Engineer: Which surface of the target does this minibinder cover?

Analyst: A patch of loops, adjoining strands and a helix on a DUF2849 domain-containing protein from Hyphomicrobiales.

Engineer: The target sequence is: MSKAQPLPAIVIANDLLSGDVIFLGADKWELTHERAAVASDQSAADALLARAKLDFVANRIVDPYLAQVQIAGDGTPVPVHYREKMRTRGPTIRPDLGKQAGL

The 93-residue starting binder is: SIKEEIVDFMPEDLSSQLNQIKILKKFIKKTLKENGNNKKLEKELLKILKKRVKRFIKYSKEYSEKIKELIPDPSEPLKIIKALKKAAKKILN

Folding the sequences together gives this model.
Amino acid sequence: MSKAQPLPAIVIANDLLSGDVIFLGADKWELTHERAAVASDQSAADALLARAKLDFVANRIVDPYLAQVQIAGDGTPVPVHYREKMRTRGPTIRPDLGKQAGL
Amino acid sequence: SIKEEIVDFMPEDLSSQLNQIKILKKFIKKTLKENGNNKKLEKELLKILKKRVKRFIKYSKEYSEKIKELIPDPSEPLKIIKALKKAAKKILN
Repeated sequence: MSKAQPLPAIVIANDLLSGDVIFLGADKWELTHERAAVASDQSAADALLARAKLDFVANRIVDPYLAQVQIAGDGTPVPVHYREKMRTRGPTIRPDLGKQAGL
Repeated sequence: SIKEEIVDFMPEDLSSQLNQIKILKKFIKKTLKENGNNKKLEKELLKILKKRVKRFIKYSKEYSEKIKELIPDPSEPLKIIKALKKAAKKILN
């Protein structure tokens, strides 16, 4: 498998029925990136993505992928790219975008 | 800039959501075909599809308003979002 995936990483997907952005946790899909399982090497990342692909085949989720994170001071995985940061905040962005634009 | 990243993100995100709604519709059609004339199941699955489209329309409106705030000439991204919104409404027809 190609080693193009930067690490550490988490798996992000969407719930098929609701469309919610969801994050693969240790035992289940989570609604917050804060509870995402973090892969620190390629073998762990491959295992997380394989778990997600089983749920994709089972029609529980869609569009699973690995996203690079950095680990914050409190241990929380935070996506490094702005695209994924927006996905962690959800789709309603009127007050949040104002704050982000001002920062 | 953060403003440019947000403006580039929004139409792309809506396009992805629309594709996911199309996948959902295909799943619903397959499920209903496999379960015959189960009217209760049909009603519940179509309610789910309608809720997803309604949520998409809400996001498209919020994204459109934010784009107008962020750039002086929003005509091109708004045209894209309008087309995506129209396509989503057709999914329910």

How do they meet?

Analyst: Binder helix 1 runs from target Tyr82 past Val62 to Leu16 and Leu17, while helix 2 covers target Leu17 through Asp20, and Pro91. All structures and outcomes here are computed, not measured.

Engineer: Each trial alters the best binder so far, the incumbent. What comes of Gln20 to Thr in helix 1 with Arg55 to His in helix 2?

Analyst: The modelled interface holds level, so the start stays incumbent. Threonine loses the hydrogen bonds to target Asn14 and Asp63, and histidine the salt bridge to target Asp20. The pose shifts, and new hydrogen bonds from binder Arg52 to the target backbone may compensate.

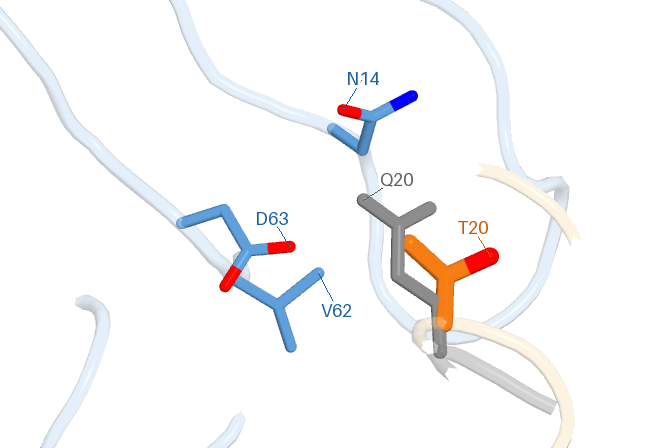
Gln20 to Thr beside target Asn14, Val62 and Asp63, with the old side chain gray, the new orange and the target blue. Here and below, any dashes link polar atoms that lie close in one sampled model; the text follows the consensus of the predictions, so the two can differ.

Engineer: And Gln20 to Pro with Arg55 to Glu?

Analyst: The modelled interface deteriorates sharply, and the binder cannot be placed reliably. Proline may disrupt helix 1, and glutamate may repel target Asp20, but their effects cannot be separated.

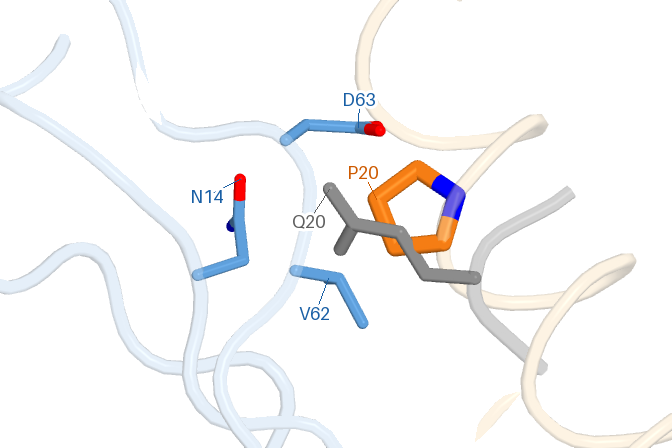
Gln20 to Pro near target Asn14, Val62 and Asp63.

Engineer: What about Met10 to Ile in helix 1 with Arg55 to Lys?

Analyst: It deteriorates. Lysine keeps the bonds to target Ser18 and Asp20, and position 10 has no stable contact either way. Binder Ile6 leaves target Tyr82, but the cause is unclear.

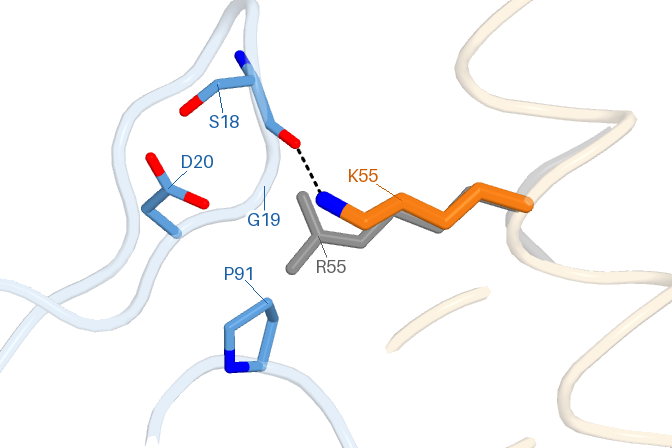
Arg55 to Lys near target Ser18 and Asp20.

Engineer: Leu24 to Phe in helix 1, with Tyr59 to Arg in helix 2?

Analyst: With this pair the modelled interface deteriorates. Position 24 still rests on target Leu16 and Leu17, and position 59 on target Pro91, so the contacts don't explain the decline.

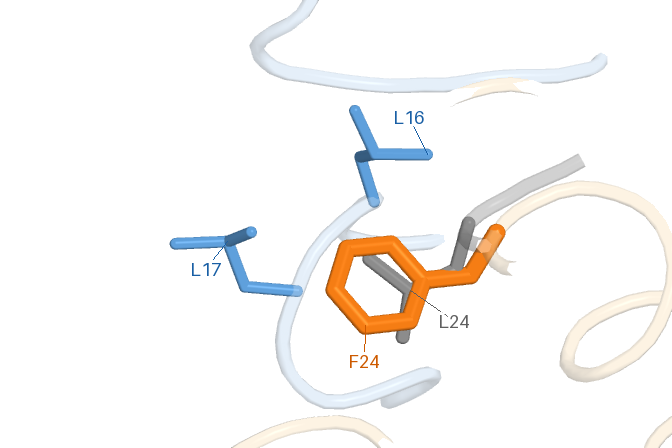
Leu24 to Phe beside target Leu16 and Leu17.

Engineer: How does Phe9 to Gly with Arg52 to Ala fare?

Analyst: The deterioration is large, leaving no dependable pose. Phe9 in helix 1 lies against target Arg83 and Met86, and Arg52 in helix 2 against target Leu17 through Gly19. Such small replacements probably strip packing from both patches.

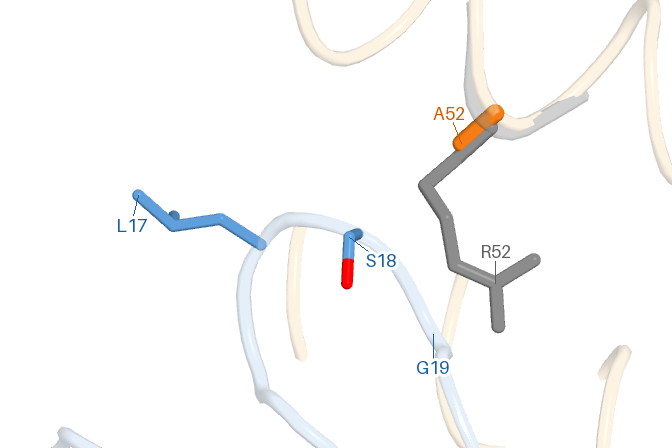
Arg52 to Ala, laid onto the earlier pose, near target Leu17, Ser18 and Gly19.

Engineer: And Glu34 to Lys in helix 1 with Lys66 to Ile in helix 2?

Analyst: The modelled interface improves, and both swaps enter the incumbent. Where Lys66 only grazes target Arg94, isoleucine packs against target Pro91 and Leu97, and binder Glu69 gains a salt bridge to that arginine. Nonpolar packing plausibly helps, though Lys34, despite lacking a stable contact, may contribute.

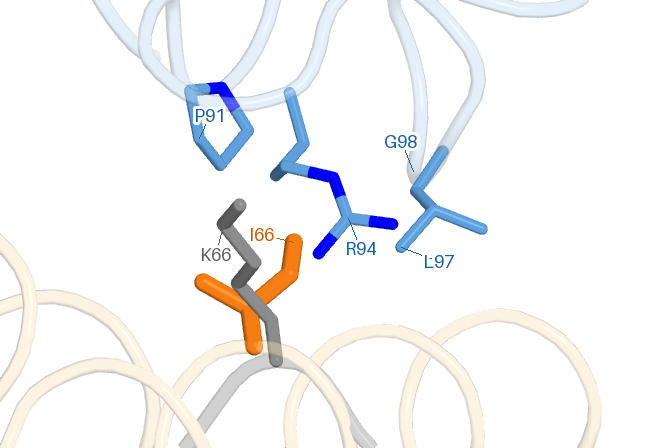
Lys66 to Ile near target Pro91, Arg94 and Leu97.

Engineer: What follows from Arg52 to Lys with Leu70 to Ile, both in helix 2?

Analyst: A steep deterioration, with no trustworthy pose. In the incumbent, Arg52 meets target Ser18 and Gly19, and Leu70 meets target Ile93. Charge is preserved, so arginine's flat end group or leucine's shape may matter.

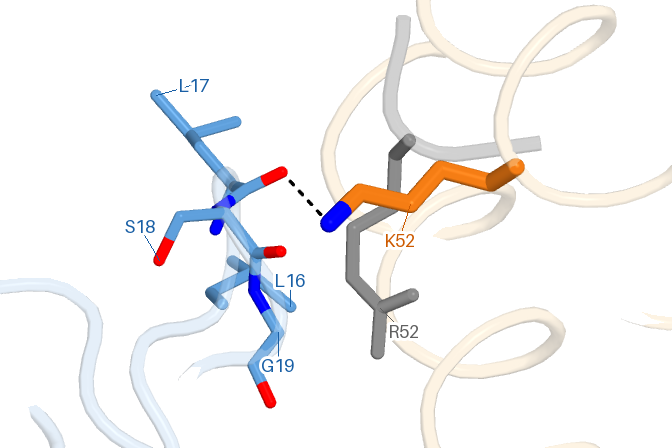
Arg52 to Lys beside target Leu16 through Gly19.

Engineer: Ile2 to Tyr, early in helix 1, with Leu70 to Phe?

Analyst: The modelled interface is essentially unchanged. Position 2 trades target Tyr82 for Leu97 and a hydrogen bond to Arg89, while position 70 lets go of target Ile93. Gains and losses may cancel.

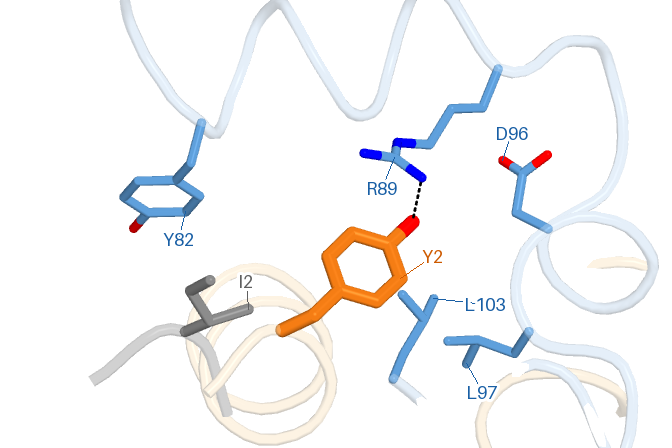
Ile2 to Tyr near target Tyr82, Arg89 and Leu97.

Engineer: How about Glu5 to Val in helix 1 with Glu69 to Tyr?

Analyst: This trial comes out level too. Valine turns a glancing contact with target Tyr82 into packing, perhaps offsetting the lost salt bridge from position 69 to target Arg94.

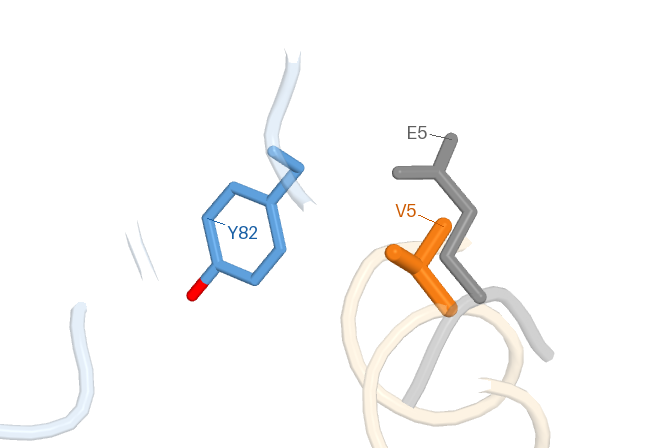
Glu5 to Val beside target Tyr82.

Engineer: And Lys34 to Ala with Arg55 to Lys?

Analyst: Little changes. Position 34 stays off the interface, and Lys55 retains the bonds to target Ser18 and Asp20. That hints that the earlier decline with Lys55 owes more to Ile10, although the backgrounds differ.

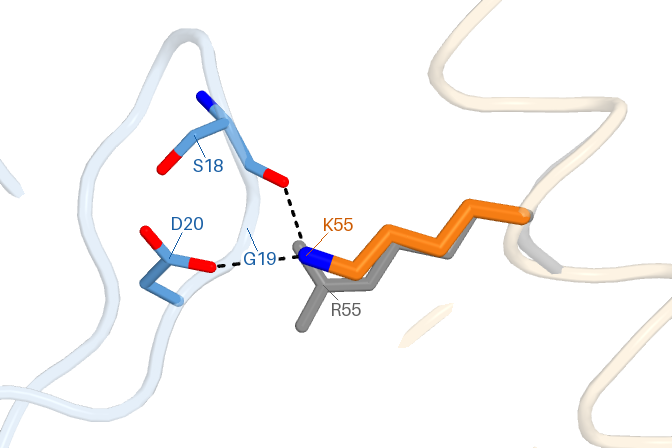
Arg55 to Lys near target Ser18, Gly19 and Asp20.

Engineer: What of Arg55 to Leu with Ile66 to Thr?

Analyst: The modelled interface holds steady, and the incumbent stays. Leucine gives up target Ser18 and Asp20, and threonine leaves target Pro91 and Leu97. The binder shifts, bringing its Tyr59 and Tyr63 to target Pro91 and its Met10 to target Ile93, which may compensate.

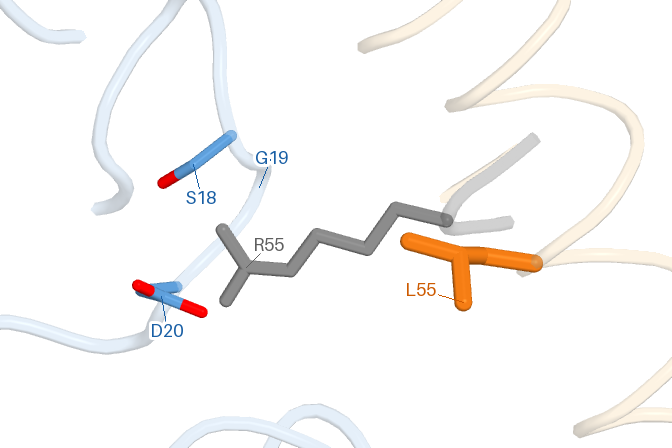
Arg55 to Leu near target Ser18, Gly19 and Asp20.

Engineer: Phe27 to Leu with Lys34 to Glu, both in helix 1?

Analyst: The modelled interface deteriorates badly. Position 27 keeps target Asn59 but loses Leu16, and binder Leu24 and Ile48 come off target Leu17. The ring may hold this hydrophobic cluster together, though the charge reversal could also count.

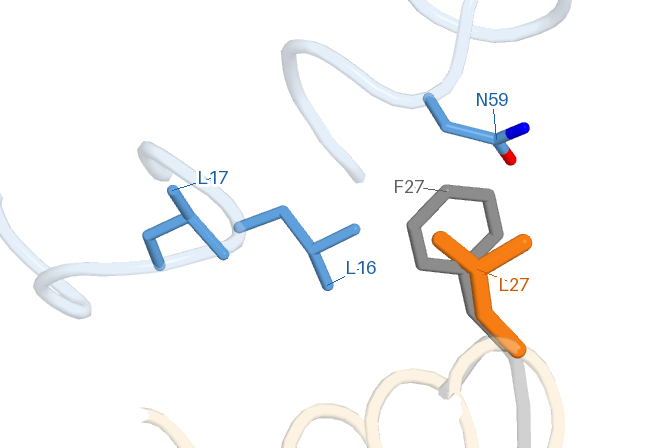
Phe27 to Leu beside target Leu16, Leu17 and Asn59.

Engineer: And Phe9 to Trp with Leu24 to Ile?

Analyst: Another large deterioration. Tryptophan keeps target Met86 and reaches Pro91 but leaves Arg83 and Arg87, while isoleucine loses target Leu17. Both remain hydrophobic, suggesting that shape matters.

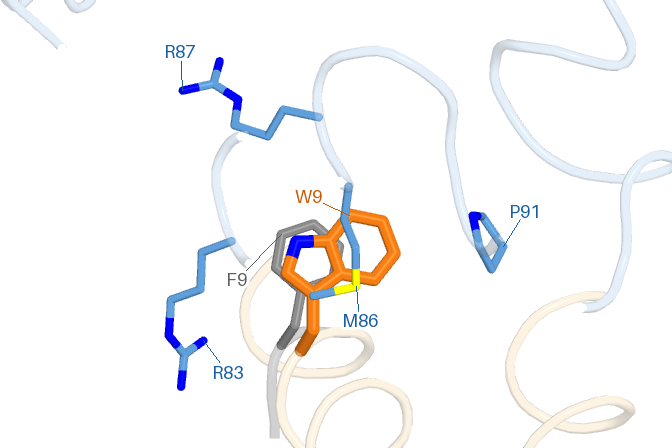
Phe9 to Trp near target Arg83, Met86, Arg87 and Pro91.

Engineer: What happens with Gln20 to Asp plus Glu76 to Leu in helix 3?

Analyst: The modelled interface deteriorates. Aspartate loses the hydrogen bonds to target Asn14 and Asp63 and brings a negative charge near the latter, probably causing repulsion. Neither residue at position 76 engages the target.

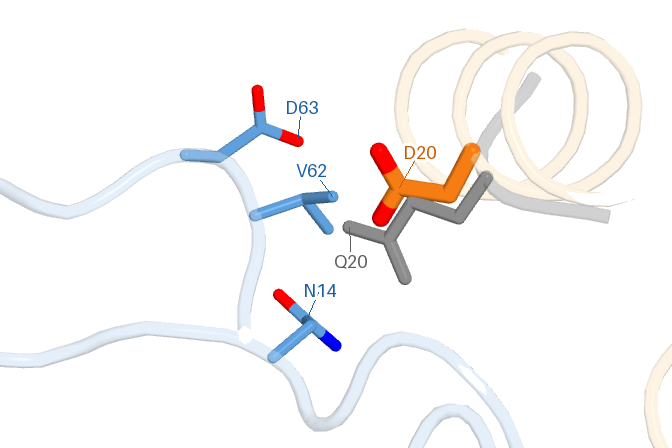
Gln20 to Asp beside target Asn14, Val62 and Asp63.

Engineer: Gln20 to Tyr with Arg52 to Lys?

Analyst: It deteriorates severely. In a shifted pose, tyrosine leaves target Asn14 and Asp63 for the backbone of Leu16 and Leu17, and binder Leu24 loses both leucines. The ring may be too bulky, but Lys52, despite bonding to the target backbone, now features in two large declines.

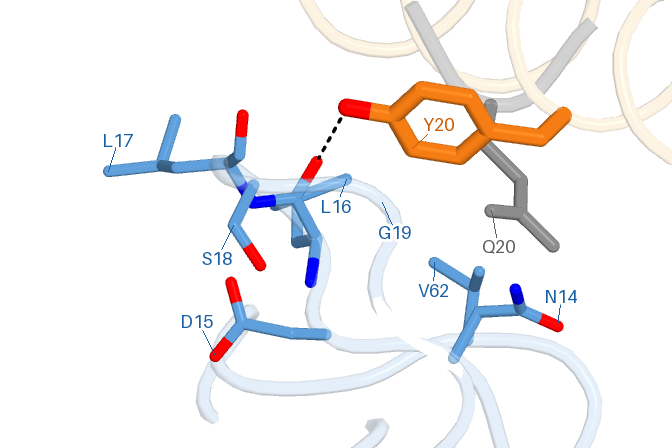
Gln20 to Tyr near target Asn14 through Gly19, and Val62.

Engineer: And Met10 to Tyr with Gln20 to His?

Analyst: Here the modelled interface improves, and the incumbent takes both swaps. Histidine loses the hydrogen bond to target Asn14 but keeps the one to Asp63, and packs against both and Val62. Tyrosine, like methionine, only brushes the target. A compact polar ring may suit this site, though neither swap is tested alone.

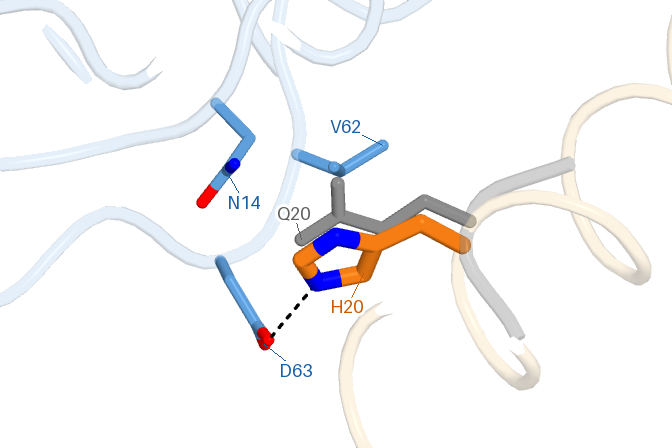
Gln20 to His beside target Asn14, Val62 and Asp63.

Engineer: What about Phe9 to Ile with Ile23 to Lys, along helix 1?

Analyst: The modelled interface deteriorates greatly. Position 9 keeps target Arg83 but loses Tyr82 and Met86. Position 23 exchanges packing against target Val62 for a salt bridge to Asp63, which apparently cannot make up for the lost nonpolar contact.

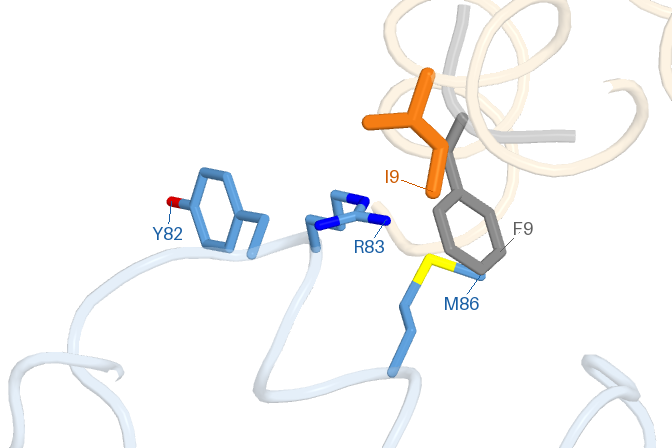
Phe9 to Ile near target Tyr82, Arg83 and Met86.

Engineer: Ile6 to Thr in helix 1, with Glu65 to Ala in helix 2?

Analyst: That brings a deterioration, and the pose shifts. Isoleucine sits against target Tyr82, whereas the smaller, polar threonine only skims it, a plausible cause. Alanine adds just a faint contact with target Arg94.

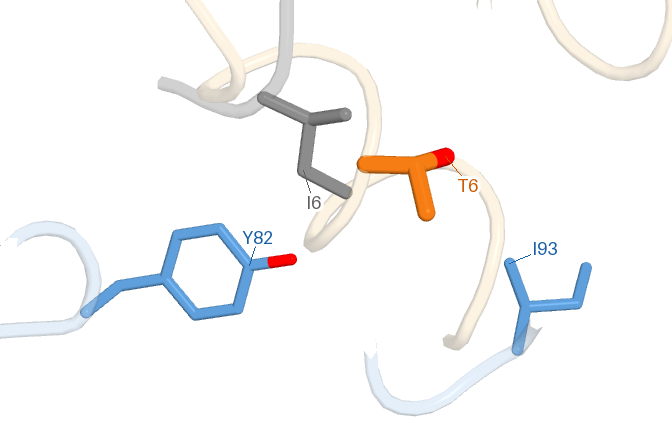
Ile6 to Thr near target Tyr82 and Ile93, with the old binder laid onto the new pose.

Engineer: And Glu5 to Gln with Ile23 to Val?

Analyst: The modelled interface stays much the same, so neither is kept. Valine still covers target Val62, apparently well enough, and glutamine settles more fully against target Tyr82.

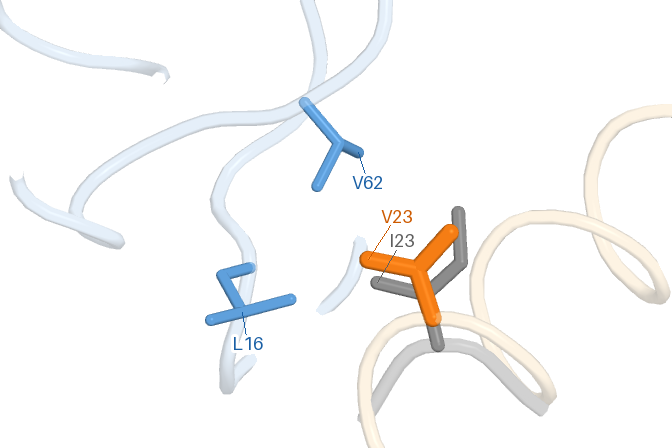
Ile23 to Val near target Leu16 and Val62.

Engineer: Which design is best overall?

Analyst: The incumbent carrying Met10 to Tyr, Gln20 to His, Glu34 to Lys and Lys66 to Ile. Its interface is confidently predicted and improves greatly on the start.

Its sequence is: SIKEEIVDFYPEDLSSQLNHIKILKKFIKKTLKKNGNNKKLEKELLKILKKRVKRFIKYSKEYSEIIKELIPDPSEPLKIIKALKKAAKKILN

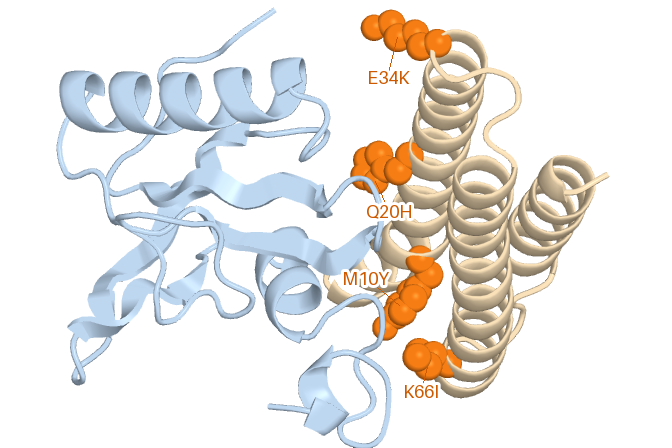
The final complex, with the target pale blue, the binder pale orange and side chains that differ from the start as orange spheres.

Engineer: So what does this target want from a binder?

Analyst: Paired swaps make each assignment tentative, but the predictions favor two hydrophobic patches on helix 1. In one, binder Ile6 and Phe9 cover the target helix around Tyr82 and Met86. In the other, binder Leu24 and Phe27 cover the target loop at Leu16 and Leu17. Between them, the predictions favor histidine or glutamine at 20, hydrogen-bonding to target Asp63, and isoleucine or valine at 23 against target Val62.

On helix 2 they favor Arg52 along the target backbone near Ser18, and possibly Ile66, which ends up against target Ile93. Binder positions 2, 5, 55 and 69 look more tolerant. The predictions disfavor replacing the binder's Phe9, Leu24, Phe27 or Arg52, even with similar residues, as well as threonine at 6, lysine at 23, and proline, aspartate or tyrosine at 20.